Client: My target is a GyrI-like domain-containing protein from Bacteroidota: MDIIEFKEDIPAFYVEAEGFPSGVKEAHDKLHSLLSGDEDRPYYGISHNTEDRGIVYRAAAREMFPGEAQSLGCKGFLVAKGSYLAETLHHWRKEEGIIALTFQKLLHHPSIDPNGYCLEIYHPTGYVQCMVKLDDELLKIKSRI

My starting design is a 92-residue minibinder: MEEEDLNILLAPQLIGNLPDKGEGFANEVVKRAIRALRRYKRRLAKGKPVKAWITDVEELDDEVRVDFNVVVDGELKKGSFTLSKEEVRRGR

Here is the predicted structure of the unmutated complex.
Amino acid sequence: MDIIEFKEDIPAFYVEAEGFPSGVKEAHDKLHSLLSGDEDRPYYGISHNTEDRGIVYRAAAREMFPGEAQSLGCKGFLVAKGSYLAETLHHWRKEEGIIALTFQKLLHHPSIDPNGYCLEIYHPTGYVQCMVKLDDELLKIKSRI
Amino acid sequence: MEEEDLNILLAPQLIGNLPDKGEGFANEVVKRAIRALRRYKRRLAKGKPVKAWITDVEELDDEVRVDFNVVVDGELKKGSFTLSKEEVRRGR
């Protein structure tokens, strides 16, 4: 479990799942179809909660050139620069529920950004990074102690 | 003190912790947990910034236990409350 810093915003675009978990596969399938099965870019799972909708999940992909999201008719999303708590999983397909368990562990960190999100990065090389946005103000307070 | 939206507990984390895993149940747990934590946050604030997020949910016999963190004046505290499963299943 490590703190990773993104130095720049990462542009992405997404298909929102119609429900969770039942809509997740369909959202990813649609996204991959729009990209003609491109397996050479990172794909993301982005999730958060709201009082009126409950669980919101977005299947996303890194935008590789300006205007790509718009040309595909997809909404854009910026993966914000800043600090993230991360855990890397190399054999996640073999361990049912390991992603969920990993995020449960990450959410116990004292500096979670309550207005942030959970980020899953599915790398082309087959591993996943489970990441949660940290609050830079809380990190500064912690470091002073 | 203005109320902030909370991005508290994320759905991938809930699937393994709620034996009644119907989508309606999980979503209603999340909605009610956010409302309850937001009310608690407002009572605690008293003109100070308060940050809070849900860390876990667990199904008990007739209730769902919700665990949370809160930070006030740079101090982390932990807490919990319960939601009635009957009320969650009614969607109210």

How does it sit?

Consultant: The structures and binding effects here are all predictions, not experimental findings. The binder's first helix meets target Phe20 and Phe103. Its second runs from target Ser22 to the segment spanning Asn49 to Ile55. Its strands cover target Gln104 to Asn115 and reach Asp135, Glu137 and Leu138.

Client: Is p.Asn7Leu/p.Leu10Ile/p.Ala11Leu/p.Glu23Asp a predicted improvement or regression?

Consultant: A large regression. Binder position 7 loses its backbone hydrogen bond to target Pro114, while Ile10 gains contact with target Leu107 and Leu11 only grazes target Phe20 and Ile55. The shorter Asp23 still hydrogen-bonds to target Ser22. No single mutation can be blamed.

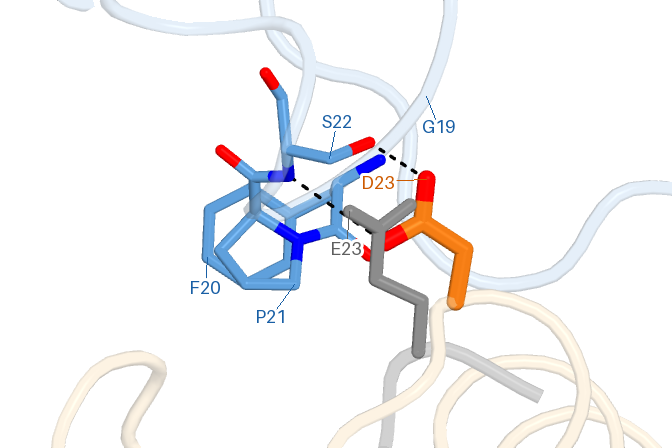
Binder p.Glu23Asp beside target Phe20 and Ser22, with the old side chain gray, the new one orange and target residues blue. Throughout, dashed lines are the polar contacts of just the one model drawn; the text follows the consensus of the predictions, so the two can differ.

Client: True or false: p.Glu23Lys/p.Asn27Gln/p.Asn69Arg/p.Leu76Met would boost affinity.

Consultant: False; predicted affinity drops. Binder Lys23 lets go of target Phe20, Pro21 and Ser22, which may outweigh Arg69's new hydrogen bond to the target's His108 backbone. Binder Gln27 and Met76 preserve their predecessors' contacts.

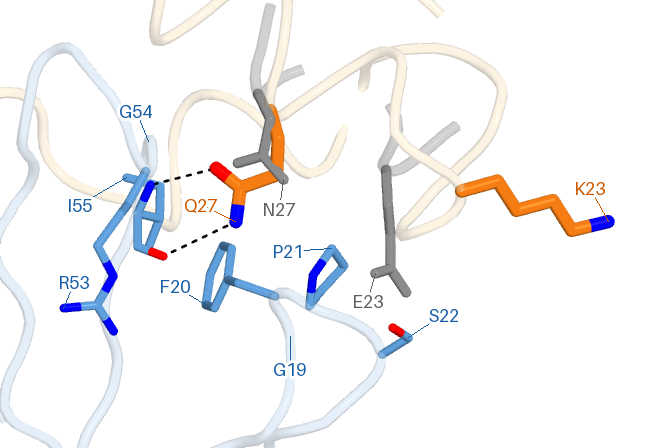
Binder p.Glu23Lys/p.Asn27Gln with target Phe20, Ser22, Gly54 and Ile55.

Client: Does p.Glu4Asp/p.Ala11Lys/p.Lys31Met/p.Ile54Val leave binding unchanged?

Consultant: No, predicted binding falls sharply. Binder Met31 still lies against the target loop but lacks lysine's hydrogen bond to its Asp52 backbone. The other mutated positions make little contact before or after, though they could still contribute.

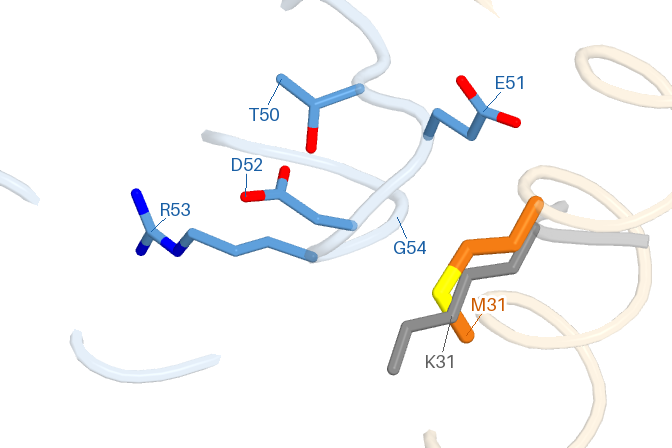
Binder p.Lys31Met beside target Glu51, Asp52 and Arg53.

Client: Is p.Glu23Tyr alone an improvement or a regression?

Consultant: A predicted regression. Tyrosine keeps contact with target Phe20 but loses the hydrogen bonds to Ser22's side chain and backbone. That site seems to prefer a carboxylate, a good hydrogen-bond acceptor, to an aromatic ring.

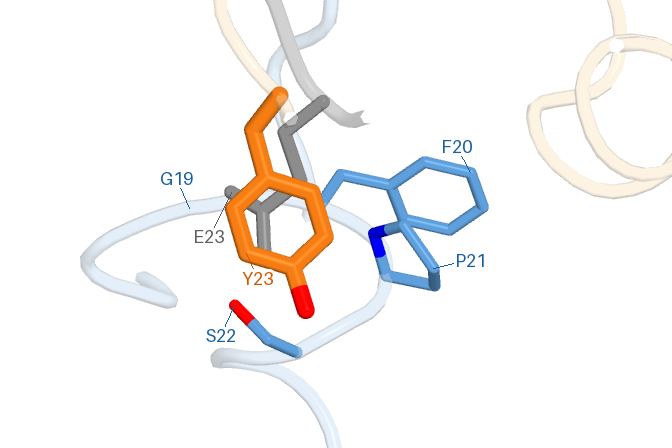
Binder p.Glu23Tyr beside target Phe20, Pro21 and Ser22.

Client: True or false: p.Pro19Lys would raise affinity.

Consultant: False; predicted affinity stays about level. Neither residue at this binder loop position makes lasting contact with the target. The starting design remains the running best.

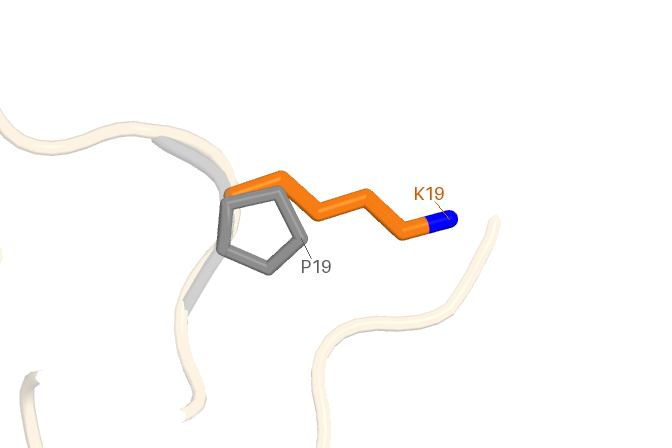
Binder p.Pro19Lys, with no target residue near enough to draw.

Client: Does p.Lys51Arg leave binding unchanged?

Consultant: No, modelled binding goes down. Arginine keeps the salt bridge to target Asp135 but loses the one to Glu137, along with contact with Leu138. The charge is the same, so its broader tip may fit less well.

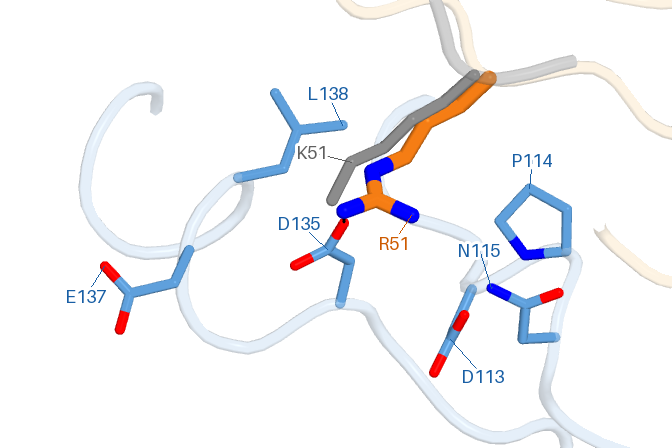
Binder p.Lys51Arg among target Pro114, Asp135, Glu137 and Leu138.

Client: And p.Asn7Val/p.Lys51Arg: improvement or regression?

Consultant: A predicted regression. Binder Arg51 rests against target Pro114 and Leu138 with neither salt bridge, and binder Val7 lacks the backbone hydrogen bond to target Pro114. Either loss could matter.

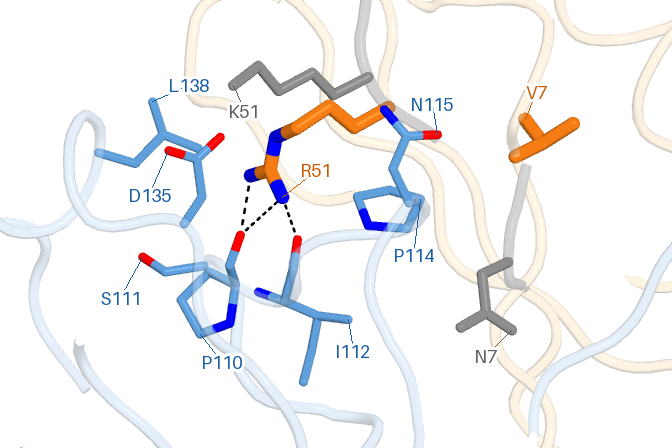
Binder p.Asn7Val/p.Lys51Arg with target Pro114, Asn115, Asp135 and Leu138.

Client: True or false: p.Leu10Gln would strengthen binding.

Consultant: False; it is expected to weaken. Leucine only brushes target Asn49, and glutamine adds just glancing contact with target Leu107 and Cys118. Binder Asn7 also loses its backbone hydrogen bond. Perhaps the new amide sheds water without finding a partner.

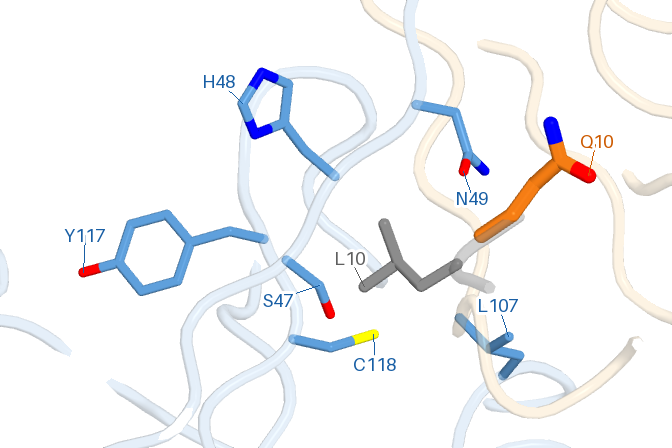
Binder p.Leu10Gln near target Asn49, Leu107 and Cys118.

Client: Does p.Arg38Ser/p.Trp53Met leave binding unchanged?

Consultant: No, predicted binding drops steeply. The binder cannot be placed reliably, so its new contacts are unknown. It gives up Arg38, which pairs with target Glu51, and Trp53, which hydrogen-bonds to the target's Leu107 backbone and lies against Pro110, Ile112 and Pro114. Either or both could be anchors.

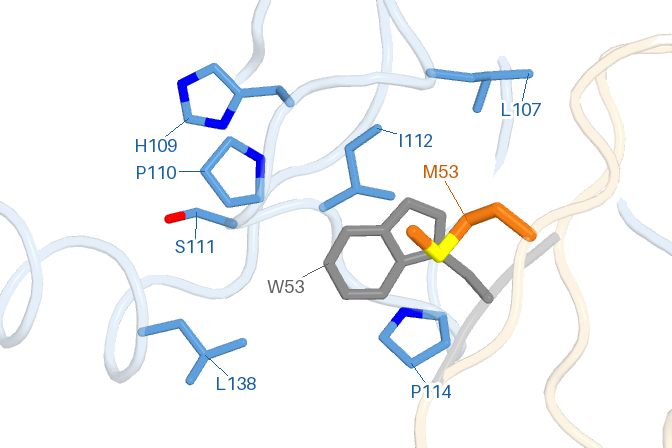
Binder p.Trp53Met with target Leu107, Pro110, Ile112 and Pro114.

Client: Is p.Leu10Lys/p.Ala11Leu/p.Leu14Arg/p.Lys31Arg a step up or down from the running best?

Consultant: A large predicted step down. No dependable bound arrangement emerges, so contacts cannot explain it. Of the original residues, only binder Lys31 has substantial contacts, with target Asp52 to Gly54.

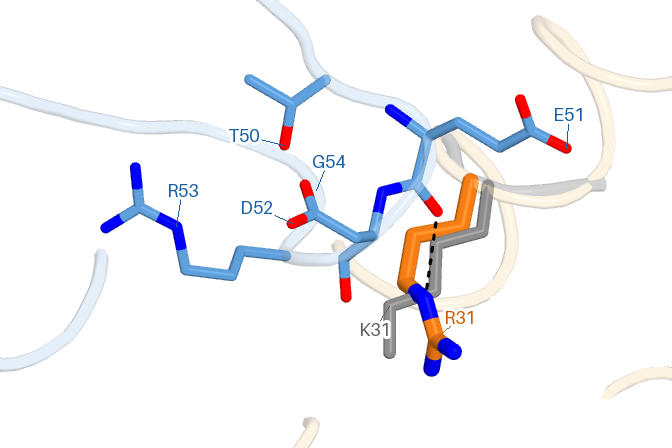
Binder p.Lys31Arg with target Asp52, Arg53 and Gly54.

Client: True or false: p.Leu14Lys/p.Val71Ile would boost affinity.

Consultant: False; computed affinity declines. Binder Lys14 gains a hydrogen bond to target Gln104, but Ile71 has less contact than valine with target Leu138, and binder Leu76 leaves target Pro110. The lost packing may cost more than the bond returns.

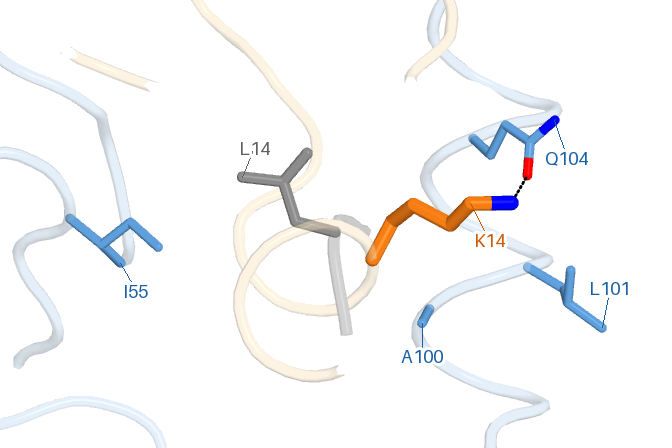
Binder p.Leu14Lys near target Ala100, Leu101 and Gln104.

Client: Does p.Asn7Ser/p.Gln13Pro/p.Asn17Leu/p.Glu23Asp leave binding unchanged?

Consultant: No, predicted binding goes up, and this variant becomes the running best. Where binder Asn17 only skims target Gln104, leucine settles against Ala100, Leu101 and Gln104. Binder Pro13 keeps target Phe103 and adds Cys118. Binder Ser7 makes backbone hydrogen bonds with target Asn49 and Gly116, while Asp23 holds target Ser22. Better nonpolar coverage is a plausible reason, but no mutation is isolated.

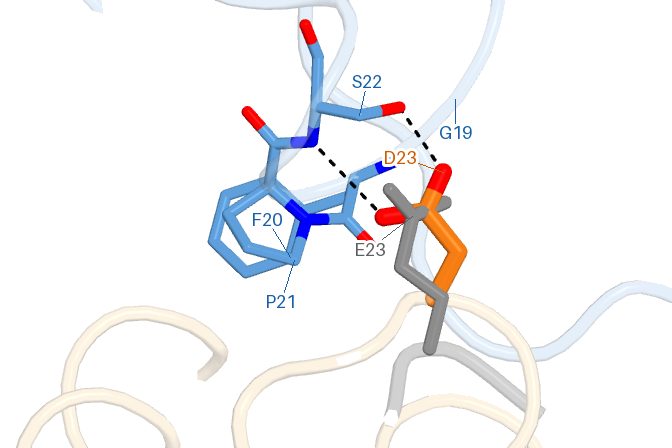
Binder p.Glu23Asp with target Gly19, Phe20, Pro21 and Ser22.

Client: On that background, is p.Leu10Val an improvement or a regression?

Consultant: A predicted improvement, and it is carried forward. Binder position 10 already has a backbone hydrogen bond to target Asn49 here; valine keeps it and also nestles against that residue. Its compact, branched shape probably suits the space.

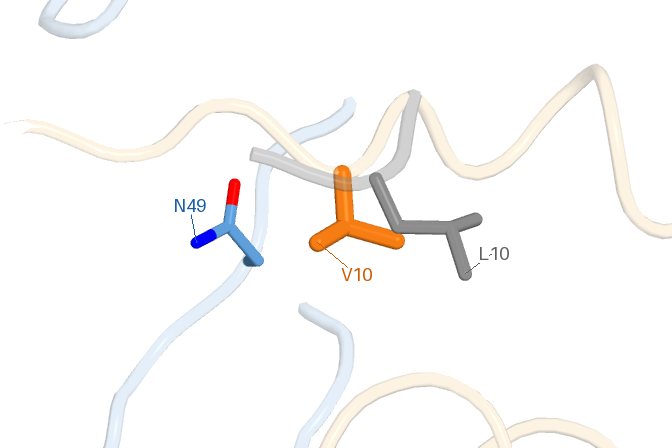
Binder p.Leu10Val beside target Asn49.

Client: True or false: adding p.Lys31Val would increase affinity.

Consultant: False; modelled affinity goes down. Lysine lies against target Gly54, whereas valine scarcely reaches it or Glu51. Valine may be too short for this loop.

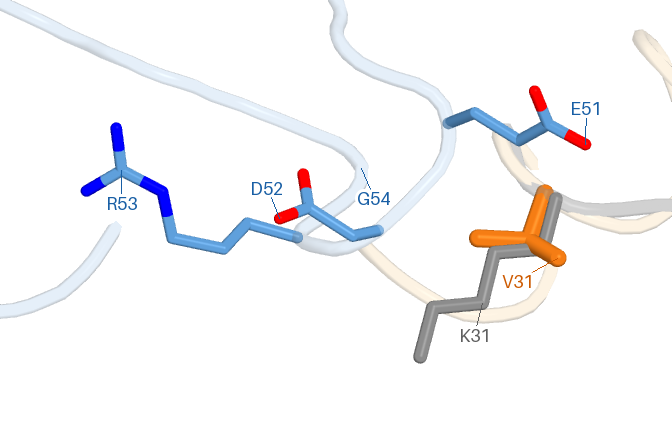
Binder p.Lys31Val near target Glu51 and Gly54.

Client: Does p.Ser7Asp/p.Leu17Phe/p.Lys31Val/p.Leu76Asp leave binding as it is?

Consultant: No, predicted binding is much weaker. Binder Phe17 loses target Gln104, Val31 loses target Gly54, and Asp76 trades nonpolar contact with target Pro110 for a salt bridge to Lys142. Binder Asp7 keeps the hydrogen bond that serine now makes to target Asn115. Since p.Lys31Val alone costs less, the others probably add to the damage.

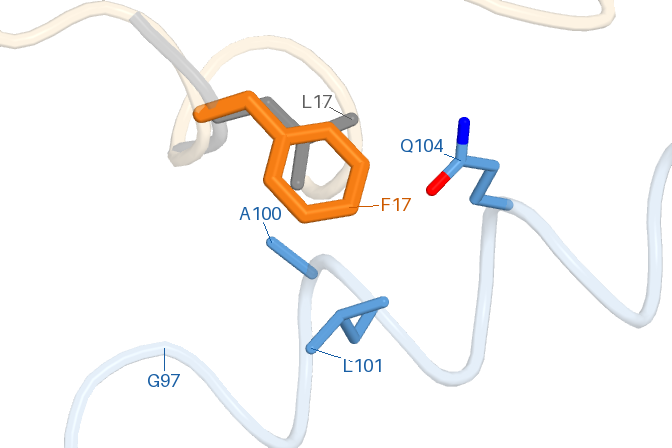
Binder p.Leu17Phe beside target Ala100, Leu101 and Gln104.

Client: Is p.Asp5Asn/p.Gly16Gln an improvement or a regression over the running best?

Consultant: A predicted improvement, so both mutations stay. Binder Gly16 hardly meets target Ala100, while glutamine supplies a side chain that lies against target Phe20. Binder position 5 has no lasting contact either way. The added packing may explain the gain, though neither mutation is tested alone, and it comes despite binder Lys51 losing its bridge to target Glu137.

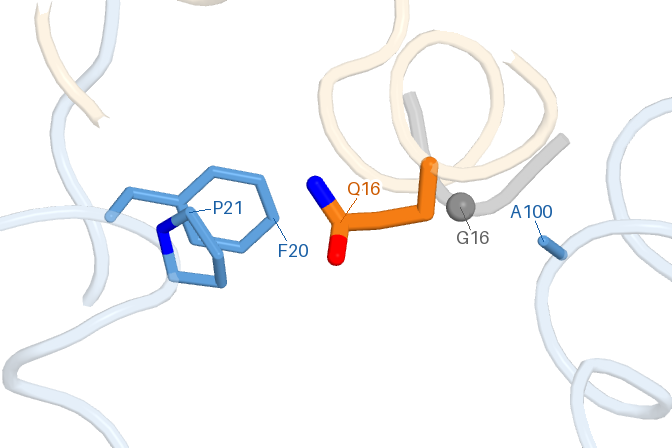
Binder p.Gly16Gln with target Phe20, Pro21 and Ala100.

Client: True or false: p.Lys21Ala/p.Ile34Thr/p.Arg38Met/p.Ala52His would boost affinity.

Consultant: False; predicted affinity falls. Binder Thr34 turns slight contacts into a hydrogen bond with target Asn49 and packing against Glu51, but neutral Met38 cannot keep arginine's salt bridge to target Glu51. That trade may be unfavorable. Binder positions 21 and 52 remain marginal contacts.

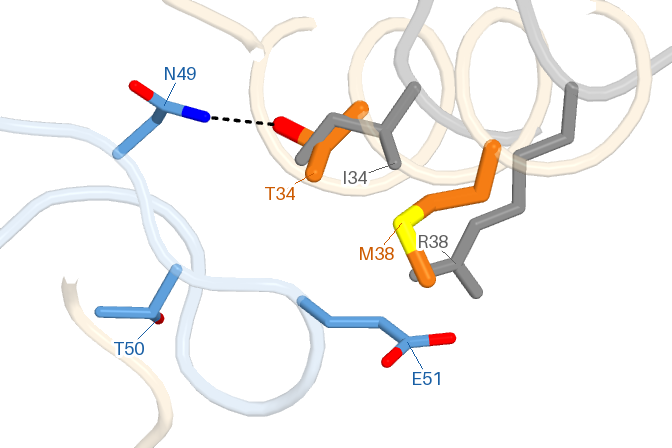
Binder p.Ile34Thr/p.Arg38Met beside target Asn49, Thr50 and Glu51.

Client: Which design comes out best overall?

Consultant: The one carrying p.Asp5Asn/p.Asn7Ser/p.Leu10Val/p.Gln13Pro/p.Gly16Gln/p.Asn17Leu/p.Glu23Asp. It is predicted to bind far better than the start, with a confidently modelled interface: MEEENLSILVAPPLIQLLPDKGDGFANEVVKRAIRALRRYKRRLAKGKPVKAWITDVEELDDEVRVDFNVVVDGELKKGSFTLSKEEVRRGR

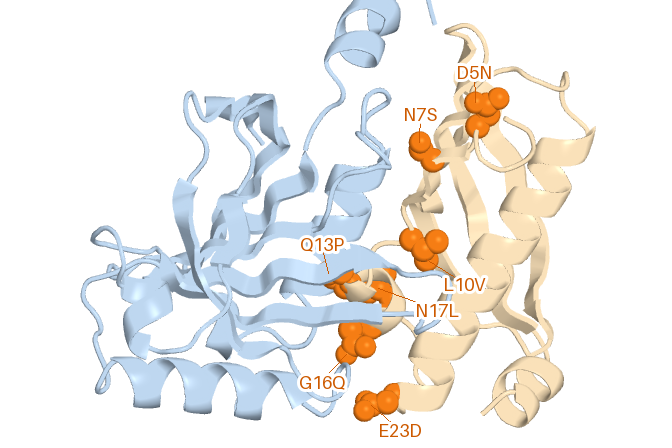
The final complex, with the target pale blue, the binder pale orange and side chains that differ from the start as orange spheres.

Client: So what does this target want from a binder?

Consultant: The predictions favor close packing in and just before the binder's first helix: compact Val10 against target Asn49, Pro12 and Gln16 against target Phe20, Pro13 against target Phe103 and Cys118, and aliphatic Leu17 against target Ala100, Leu101 and Gln104. Of these, only valine's benefit is isolated.

Around that patch, they favor an acidic side chain at binder position 23 for target Ser22, lysine at 31 to reach target Gly54, and lysine at 51 for target Asp135. Combined mutations also suggest keeping binder Arg38 for target Glu51, the large ring of Trp53 for target Leu107 to Ile112, and nonpolar Val71 and Leu76 for target Leu138 and Pro110.

In the binder, they argue against tyrosine or lysine at 23, glutamine at 10, valine at 31, arginine at 51, and replacing Arg38 and Trp53 together. They also discourage gaining a hydrogen bond or salt bridge at the expense of established contacts.